# Fitting a Minibinder to a Helical Surface of a DUF7344 Protein

The surface covered by the binder belongs to a DUF7344 domain-containing protein from Haladaptatus salinisoli. It is formed mainly by helices from near both ends of the target sequence, with leucine, valine and isoleucine lying among charged side chains. The binder has 80 residues and presents its helices 3 and 4 to this surface.

Target sequence: MTSRERPETPAVDDLSIPTQSLDAILDLLSNEYRRHILYHFHGQPQAVATVDELVTHLRTQFDIQVAGDTDRLRIQLLHTHLPRLEKHGILEYDERSETVHYRDKREIERVVAIVKFAEIQRENTICLF

Starting binder: SKEEVKKFLAKNDFESAGEFLEKLKELIKKANLSADELFDIAAFYWVNVILKPKNKKDKKKALKVMKYLLKVAFEKEKSQ

In silico complex, binder last:
């Protein structure tokens, strides 16, 4: 029960950026699989994807062709990456339908857009010449 | 200028992270950059420093710099 567990609404409204929020966002974005999960949602008209769709997206993005490695990717997604993103309120995982529902969160979307654009521009540097 | 800040960030000298941050704050104050320019600097830092980690210690320090850049950019955007 520290000061961070006792939210004071005026402090958030008076400040542009809560420090703890940025720490969490940057830690989440430090992992390449979590970045590309968020990129997938950022570019989609629907805020829902199945686990299978996310596995396919990540497998294609990182050129994972071995079936055993795909199984490991699925396990990491279900047991590490989705739980971390869900813990921070970024998405919701429905175990029964194996679907992921992206939650619109203004701060994360803006940071995701910045790092997504920067990462894509790096990949296309040759095309800019 | 934006390019001066980018050159400073590209040095990526972390012997003293506190000293590095203080010099960065000084440079940003003098440059009087727009919010868009600050976001561009943050994107530059992400790609050229954060995504090219030398080791885990440098990654943690670099994330502190990235946090500062985003904080200043968001604050500038709100005041614009």
């Amino acid at each position: 029960m520290t000061s961070r567990e006792r939210p004071e609404t005026p402090a958030v409204d008076d400040l542009s950026i809560p420090t703890q929020s940025l720490d969490a966002i940057l830690d989440l974005l430090s992992n390449e699989y979590r970045r590309h999960i968020l990129y997938h949602f950022h570019g989609q008209p629907q805020a829902v994807a199945t686990v299978d769709e996310l596995v396919t997206h990540l497998r294609t993005q990182f050129d994972i062709q071995v079936a055993g490695d795909t199984d490991r990717l699925r396990i990491q997604l279900l047991h590490t990456h989705l739980p971390r993103l869900e813990k921070h309120g970024i998405l919701e995982y429905d175990e029964r339908s194996e679907t992921v529902h992206y939650r619109d969160k203004r701060e994360i979307e803006r940071v995701v857009a910045i790092v997504k654009f920067a990462e894509i521009q790096r990949e296309n540097t040759i095309c800019l010449f | 200028s934006k390019e001066e800040v980018k050159k400073f960030l590209a040095k990526n000298d972390f012997e003293s992270a506190g000293e590095f941050l203080e010099k960065l704050k000084e440079l940003i104050k003098k440059a009087n950059l727009s919010a868009d320019e600050l976001f561009d600097i943050a994107a530059f830092y992400w790609v050229n420093v954060i995504l090219k980690p030398k080791n885990k210690k440098d990654k943690k320090k670099a994330l502190k710099v990235m946090k500062y850049l985003l904080k200043v950019a968001f604050e500038k955007e709100k005041s614009q």

All structures and binding effects here come from computation, not experiment. Every replacement is in the binder, and each mutant is made from, and compared with, the best design so far.

## 1. W46I+E77Q+K78H

W46, on helix 3, rests against target L29 and V115. On helix 4, E77 forms a salt bridge with target R110, while K78 has no lasting partner. Predicted affinity falls sharply, and the mutant cannot be placed reliably on the target. Losing a broad aromatic ring and a charge pair together may be responsible.

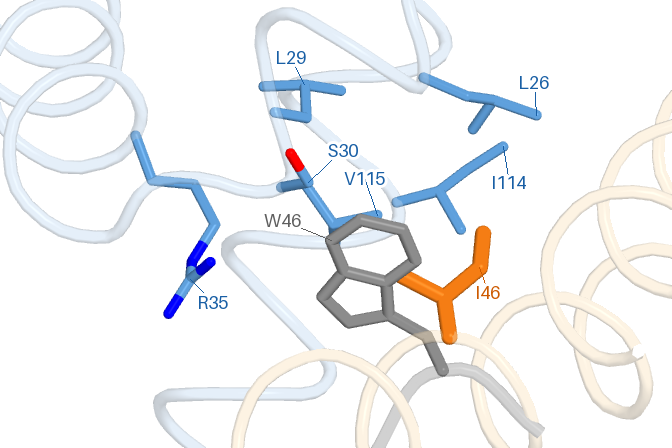
W46I, overlaid on the earlier pose near target L29 and V115, with the old side chain gray, the new one orange and target residues blue. These views use one predicted model apiece and draw its polar contacts as dashes; the description keeps to bonds found in a majority of the models.

## 2. L51Q+M66L+K67L

L51, on helix 3, lies against target E119. On helix 4, M66 meets target L26, and K67 runs along target T19, L22 and D23, pairing with the aspartate's charge. This mutant is far inferior by the score, and its binding position is uncertain. Leucine cannot form the lysine's salt bridge, which is one plausible cost.

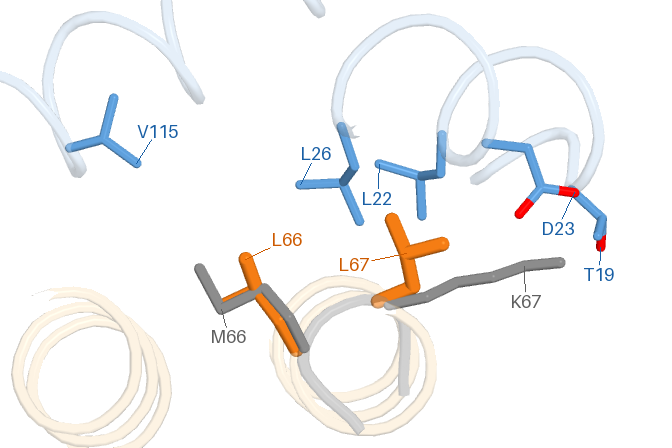
K67L and M66L, overlaid on the earlier pose near target L22, D23 and L26.

## 3. A43L+M66G

A43, on helix 3, grazes target I114 and A118, while M66 covers target L26. The pair is predicted to diminish binding greatly, and no dependable complex emerges. Glycine removes a hydrophobic side chain and tends to loosen helices, although crowding by L43 could also contribute.

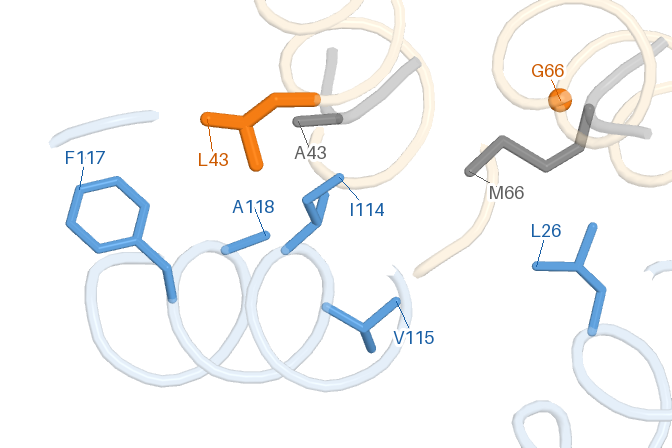
A43L and M66G near target L26, I114 and A118.

## 4. W46L+K67Y

W46 spans target L29 and V115, and K67 pairs with target D23. Predicted binding is much reduced, with no well-defined placement. Leucine offers less surface than tryptophan and tyrosine lacks a positive charge, so both helices probably lose some grip.

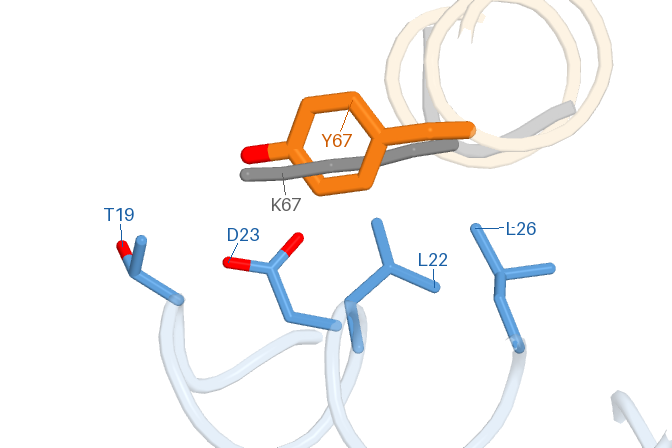
K67Y near target T19, L22, D23 and L26.

## 5. W46Q+K71M+E75L

W46 contacts target L29 and V115. On helix 4, K71 only brushes target I17 and L22, and E75 brushes target S16. These replacements are expected to reduce affinity severely, and the arrangement of the complex is unresolved. A polar amide facing hydrophobic residues makes Q46 the likeliest cause.

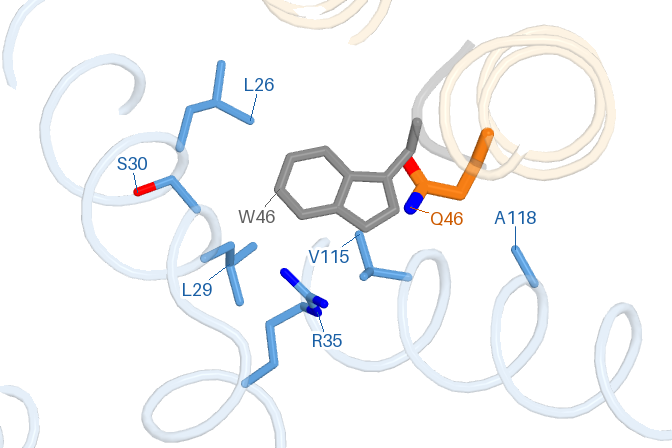
W46Q near target L26, L29 and V115.

## 6. F39Q+A43F+K71W

F39, on helix 3, leans on target R110 and I114. A43 lightly touches target I114 and A118, as K71 does target I17 and L22. Predicted affinity falls steeply. The binder shifts: F43 engages target I114, F117 and A118, but Q39 keeps only a trace of contact with I114, and W71 finds no stable partner. The new ring at 43 apparently cannot make up for the other changes.

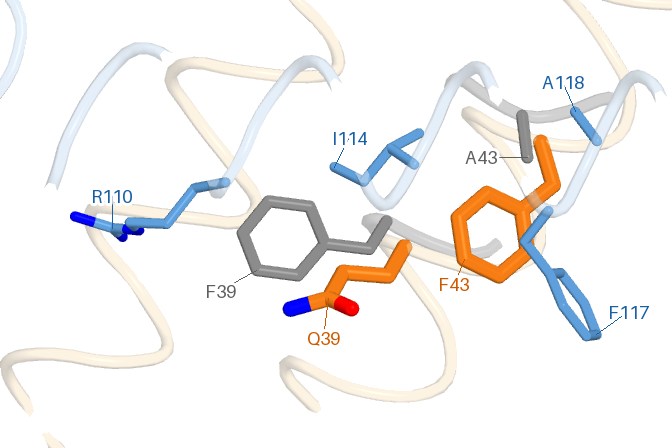
A43F and F39Q near target R110, I114, F117 and A118.

## 7. L51Y+L63F+K67L

L51 adjoins target E119, L63 on helix 4 skims target L26, and K67 bridges to target D23. By the score, the result is greatly inferior, and it has no trustworthy position on the target. The salt bridge is again impossible, and the added rings may be too bulky.

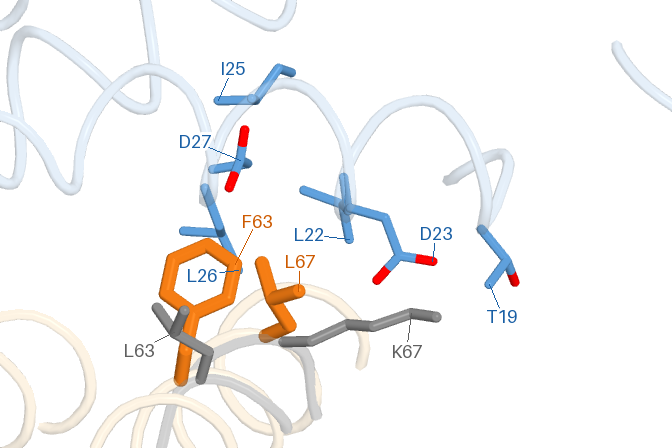
K67L and L63F, overlaid on the earlier pose near target L22, D23 and L26.

## 8. W46V+V47E

W46 meets target L29 and V115, and its neighbor V47 meets target A118 and R122. Predicted binding is strongly reduced. The binder moves, and V46 reaches V115 but not L29. E47 retains the valine's partners and adds a salt bridge with target R122, which seems a poor exchange for the tryptophan's reach.

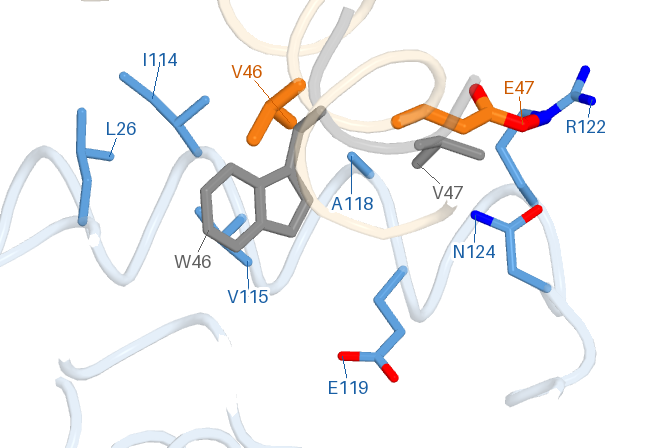
W46V and V47E near target V115, A118 and R122.

## 9. K52P+K71E

K52 sits in the loop after helix 3 without a regular target partner, and K71 grazes target I17 and L22. Predicted affinity rises, making this mutant the best design so far, and both replacements are carried forward. P52 has no consistent contact either, and E71 only brushes target L22, so the contacts do not explain the gain. Proline may stiffen the loop, or the loss of positive charge may help.

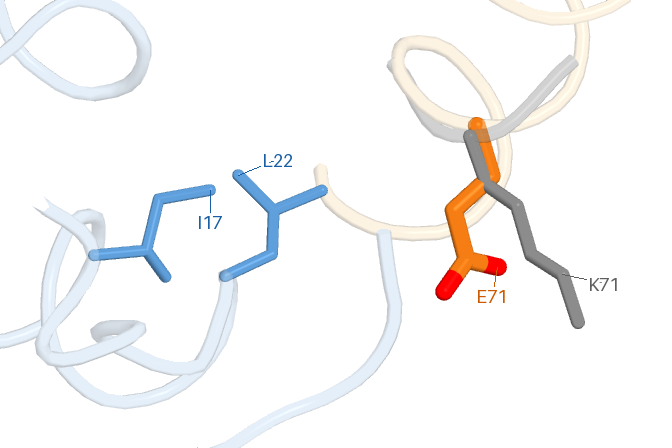
K71E near target I17 and L22.

## 10. W46M+K59N

In the current design, W46 touches target R35 as well as L29 and V115. K59, on helix 4, lightly meets target S30. The mutant is predicted to diminish binding substantially, and its placement is unreliable. Methionine is hydrophobic, but its flexible chain probably cannot stand in for a broad, rigid ring.

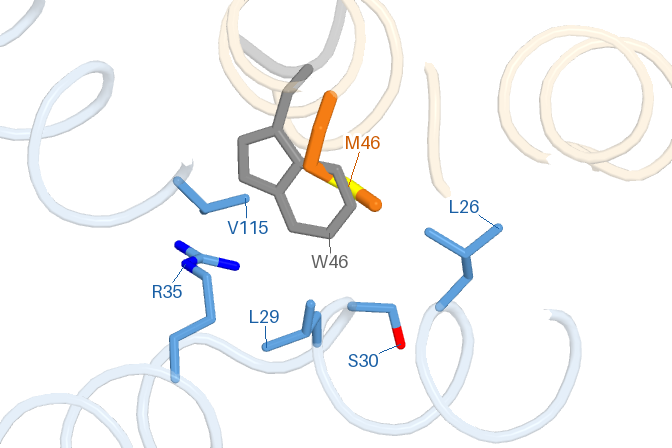
W46M near target L29, S30, R35 and V115.

## 11. E71W+E77N

E71 skims target L22, and E77 pairs with target R110. This combination is expected to reduce affinity. W71 reaches target L15, while N77 hardly meets R110. Binder D36 takes up a salt bridge with that arginine, and binder F74 gains target E107. These additions may not repay the loss of the original charge pair.

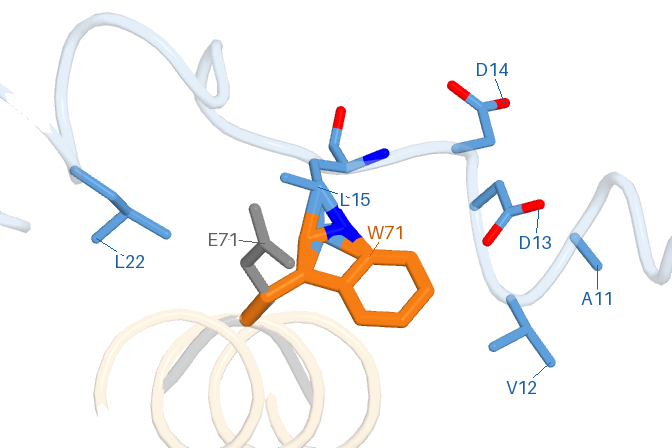
E71W near target L15 and L22, with the old binder overlaid on the new pose.

## 12. K2V+K30E

K2, on helix 1, and K30, on helix 2, make no sustained contact with the target. Predicted binding is essentially unchanged, and the replacements are not kept. V2 and E30 also stay clear of the interface, which likely explains the tolerance.

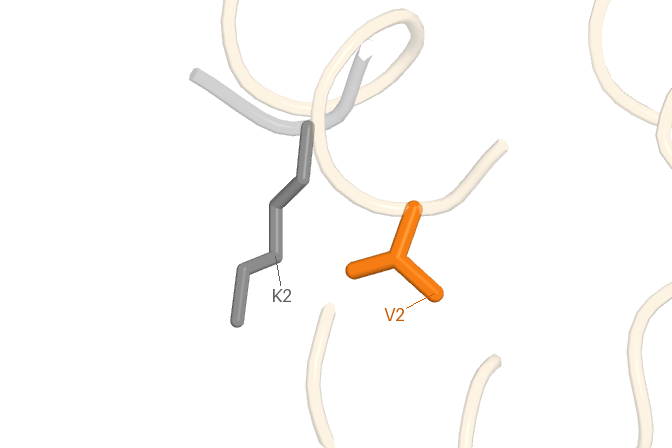
K2V, with no target residue close enough to draw.

## 13. W46Y+E71T

W46 lies across target L29, R35 and V115, and E71 brushes target L22. The mutant is inferior by the score. Y46 holds only V115, T71 still grazes L22, and binder F74 picks up target L22 and E107. Being aromatic seems insufficient at position 46, where the larger ring system reaches farther.

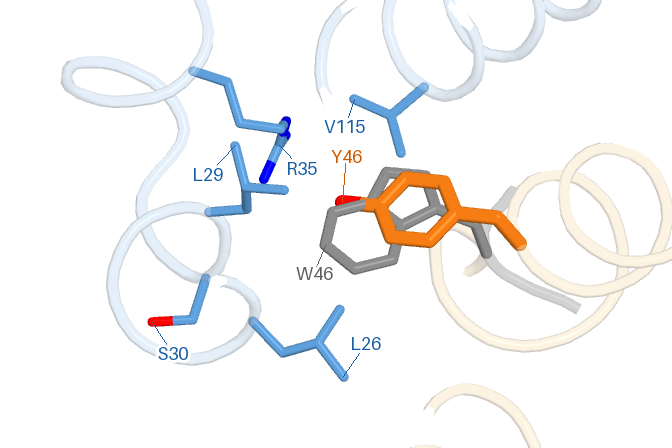
W46Y near target L29, R35 and V115.

## 14. A43Q+V47G+K78R

A43 just reaches target I114 and A118, V47 rests on target A118 and R122, and K78 has no settled partner. Together the replacements are predicted to boost binding, and all three pass into the new best design so far.

Q43 lies along target I114, F117 and A118 and hydrogen-bonds to target Q121, while R78 meets target L15. G47 keeps only faint contact, but binder W46 gains target A118, and binder L51 and P52 gain target R122. Removing the valine may let helix 3 settle closer, although no single replacement can be credited.

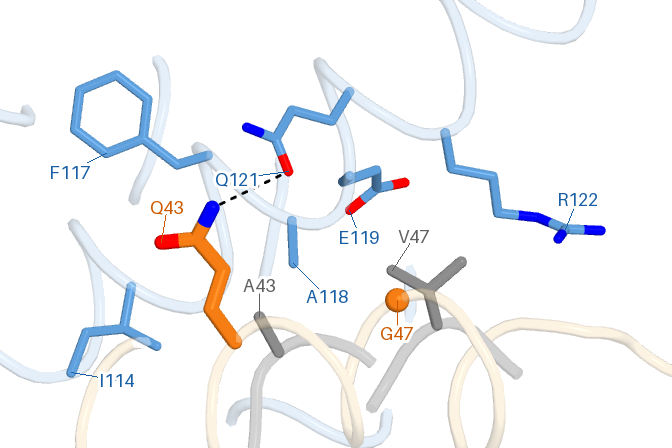
A43Q and V47G near target I114, F117, A118, Q121 and R122.

## 15. A42E+R78K

A42, on helix 3, grazes target I114, and R78 lies against target L15. Predicted affinity falls markedly. E42 presses on I114, and K78 loses its hold on L15. The hydrogen bond from binder Q43 to target Q121 disappears, as does the contact of binder P52 with target R122. A carboxylate beside a hydrophobic residue may unseat helix 3, compounding the loss at 78.

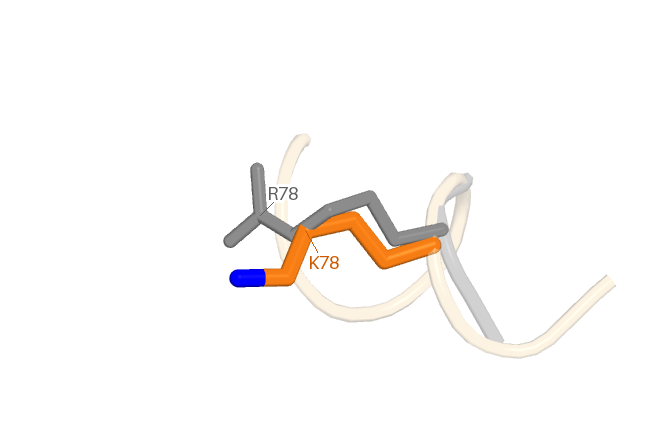
R78K, with the old binder overlaid on the new pose and no target residue close enough to draw.

## 16. L63N+L70I+E71N

On helix 4, L63 now rests on target L26, L70 contacts target L22, L26 and V111, and E71 skims target L22. Predicted binding is reduced. N63 still meets L26 and N71 still brushes L22, but I70 no longer reaches L26. That leucine appears less well covered, with one neighbor turned polar and another reshaped.

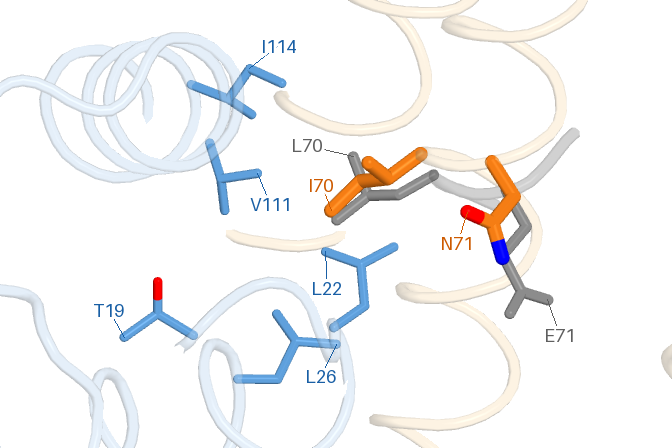
L70I and E71N near target L22, L26 and V111.

## 17. L51M+L63V

L51 sits against target E119 and R122, and L63 against target L26. The pair is expected to reduce affinity. M51 keeps both partners and adds target R35, and V63 still touches L26, so the contacts offer no clear explanation. Valine's shorter reach and weaker helix preference may matter.

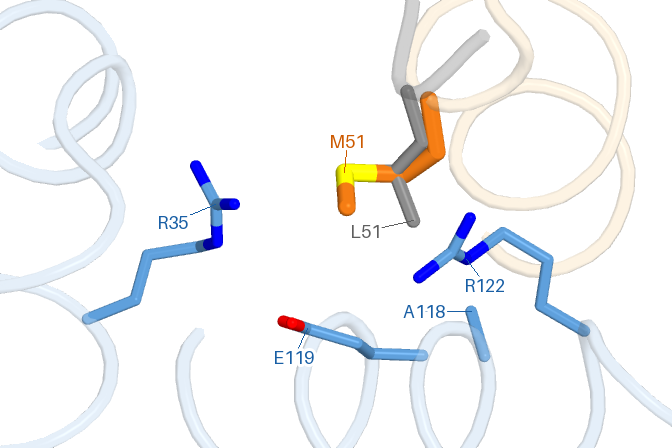
L51M near target R35, E119 and R122.

## 18. N12I+D36E

N12, in a loop, and D36, on helix 3, have no persistent target partners. Predicted affinity stays about level, and neither replacement is retained. I12 and E36 likewise remain unengaged, consistent with the lack of effect.

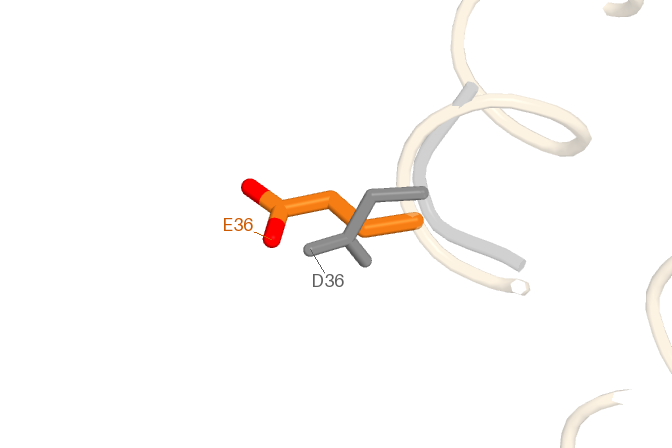
D36E, with no target residue close enough to draw.

## What the target wants from a binder

The overall best design is mutant 14, which carries A43Q+V47G+K52P+K71E+K78R. It is far superior to the start by the score, and its interface is predicted with confidence.

Final binder: SKEEVKKFLAKNDFESAGEFLEKLKELIKKANLSADELFDIAQFYWGNVILPPKNKKDKKKALKVMKYLLEVAFEKERSQ

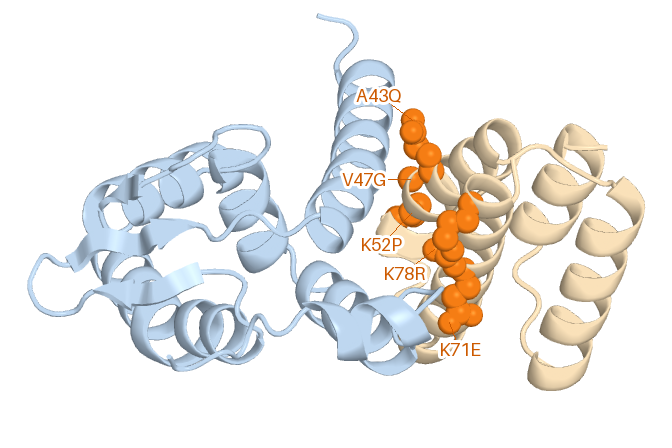
The final complex, with the target pale blue, the binder pale orange and side chains that differ from the start shown as orange spheres.

On binder helix 3, the predictions favor tryptophan at 46, spanning target L29, V115 and A118. Every mutant replacing it fares worse, though each also carries other changes. Around it, the favored arrangement has aromatic F39 against target R110 and I114, and Q43 combining side-chain packing with a hydrogen bond to target Q121. A small residue at 47 accompanies the contacts of binder L51 and P52 with target R122.

On helix 4, the predictions favor hydrophobic L63, M66 and L70 around target L26, with L70 and F74 also covering target V111. Polar contacts flank this core: binder K67 pairs with target D23, binder E77 pairs with target R110, and binder K59 hydrogen-bonds to the backbone of target S30. The long side chain of binder R78 reaches target L15.

The predictions argue against shrinking the hydrophobic anchors or making them polar, removing either salt bridge, and placing an acid at binder position 42, although all this evidence comes from combined replacements. They also caution against judging a mutant by its new contacts alone, since several gain a partner and still lose predicted affinity.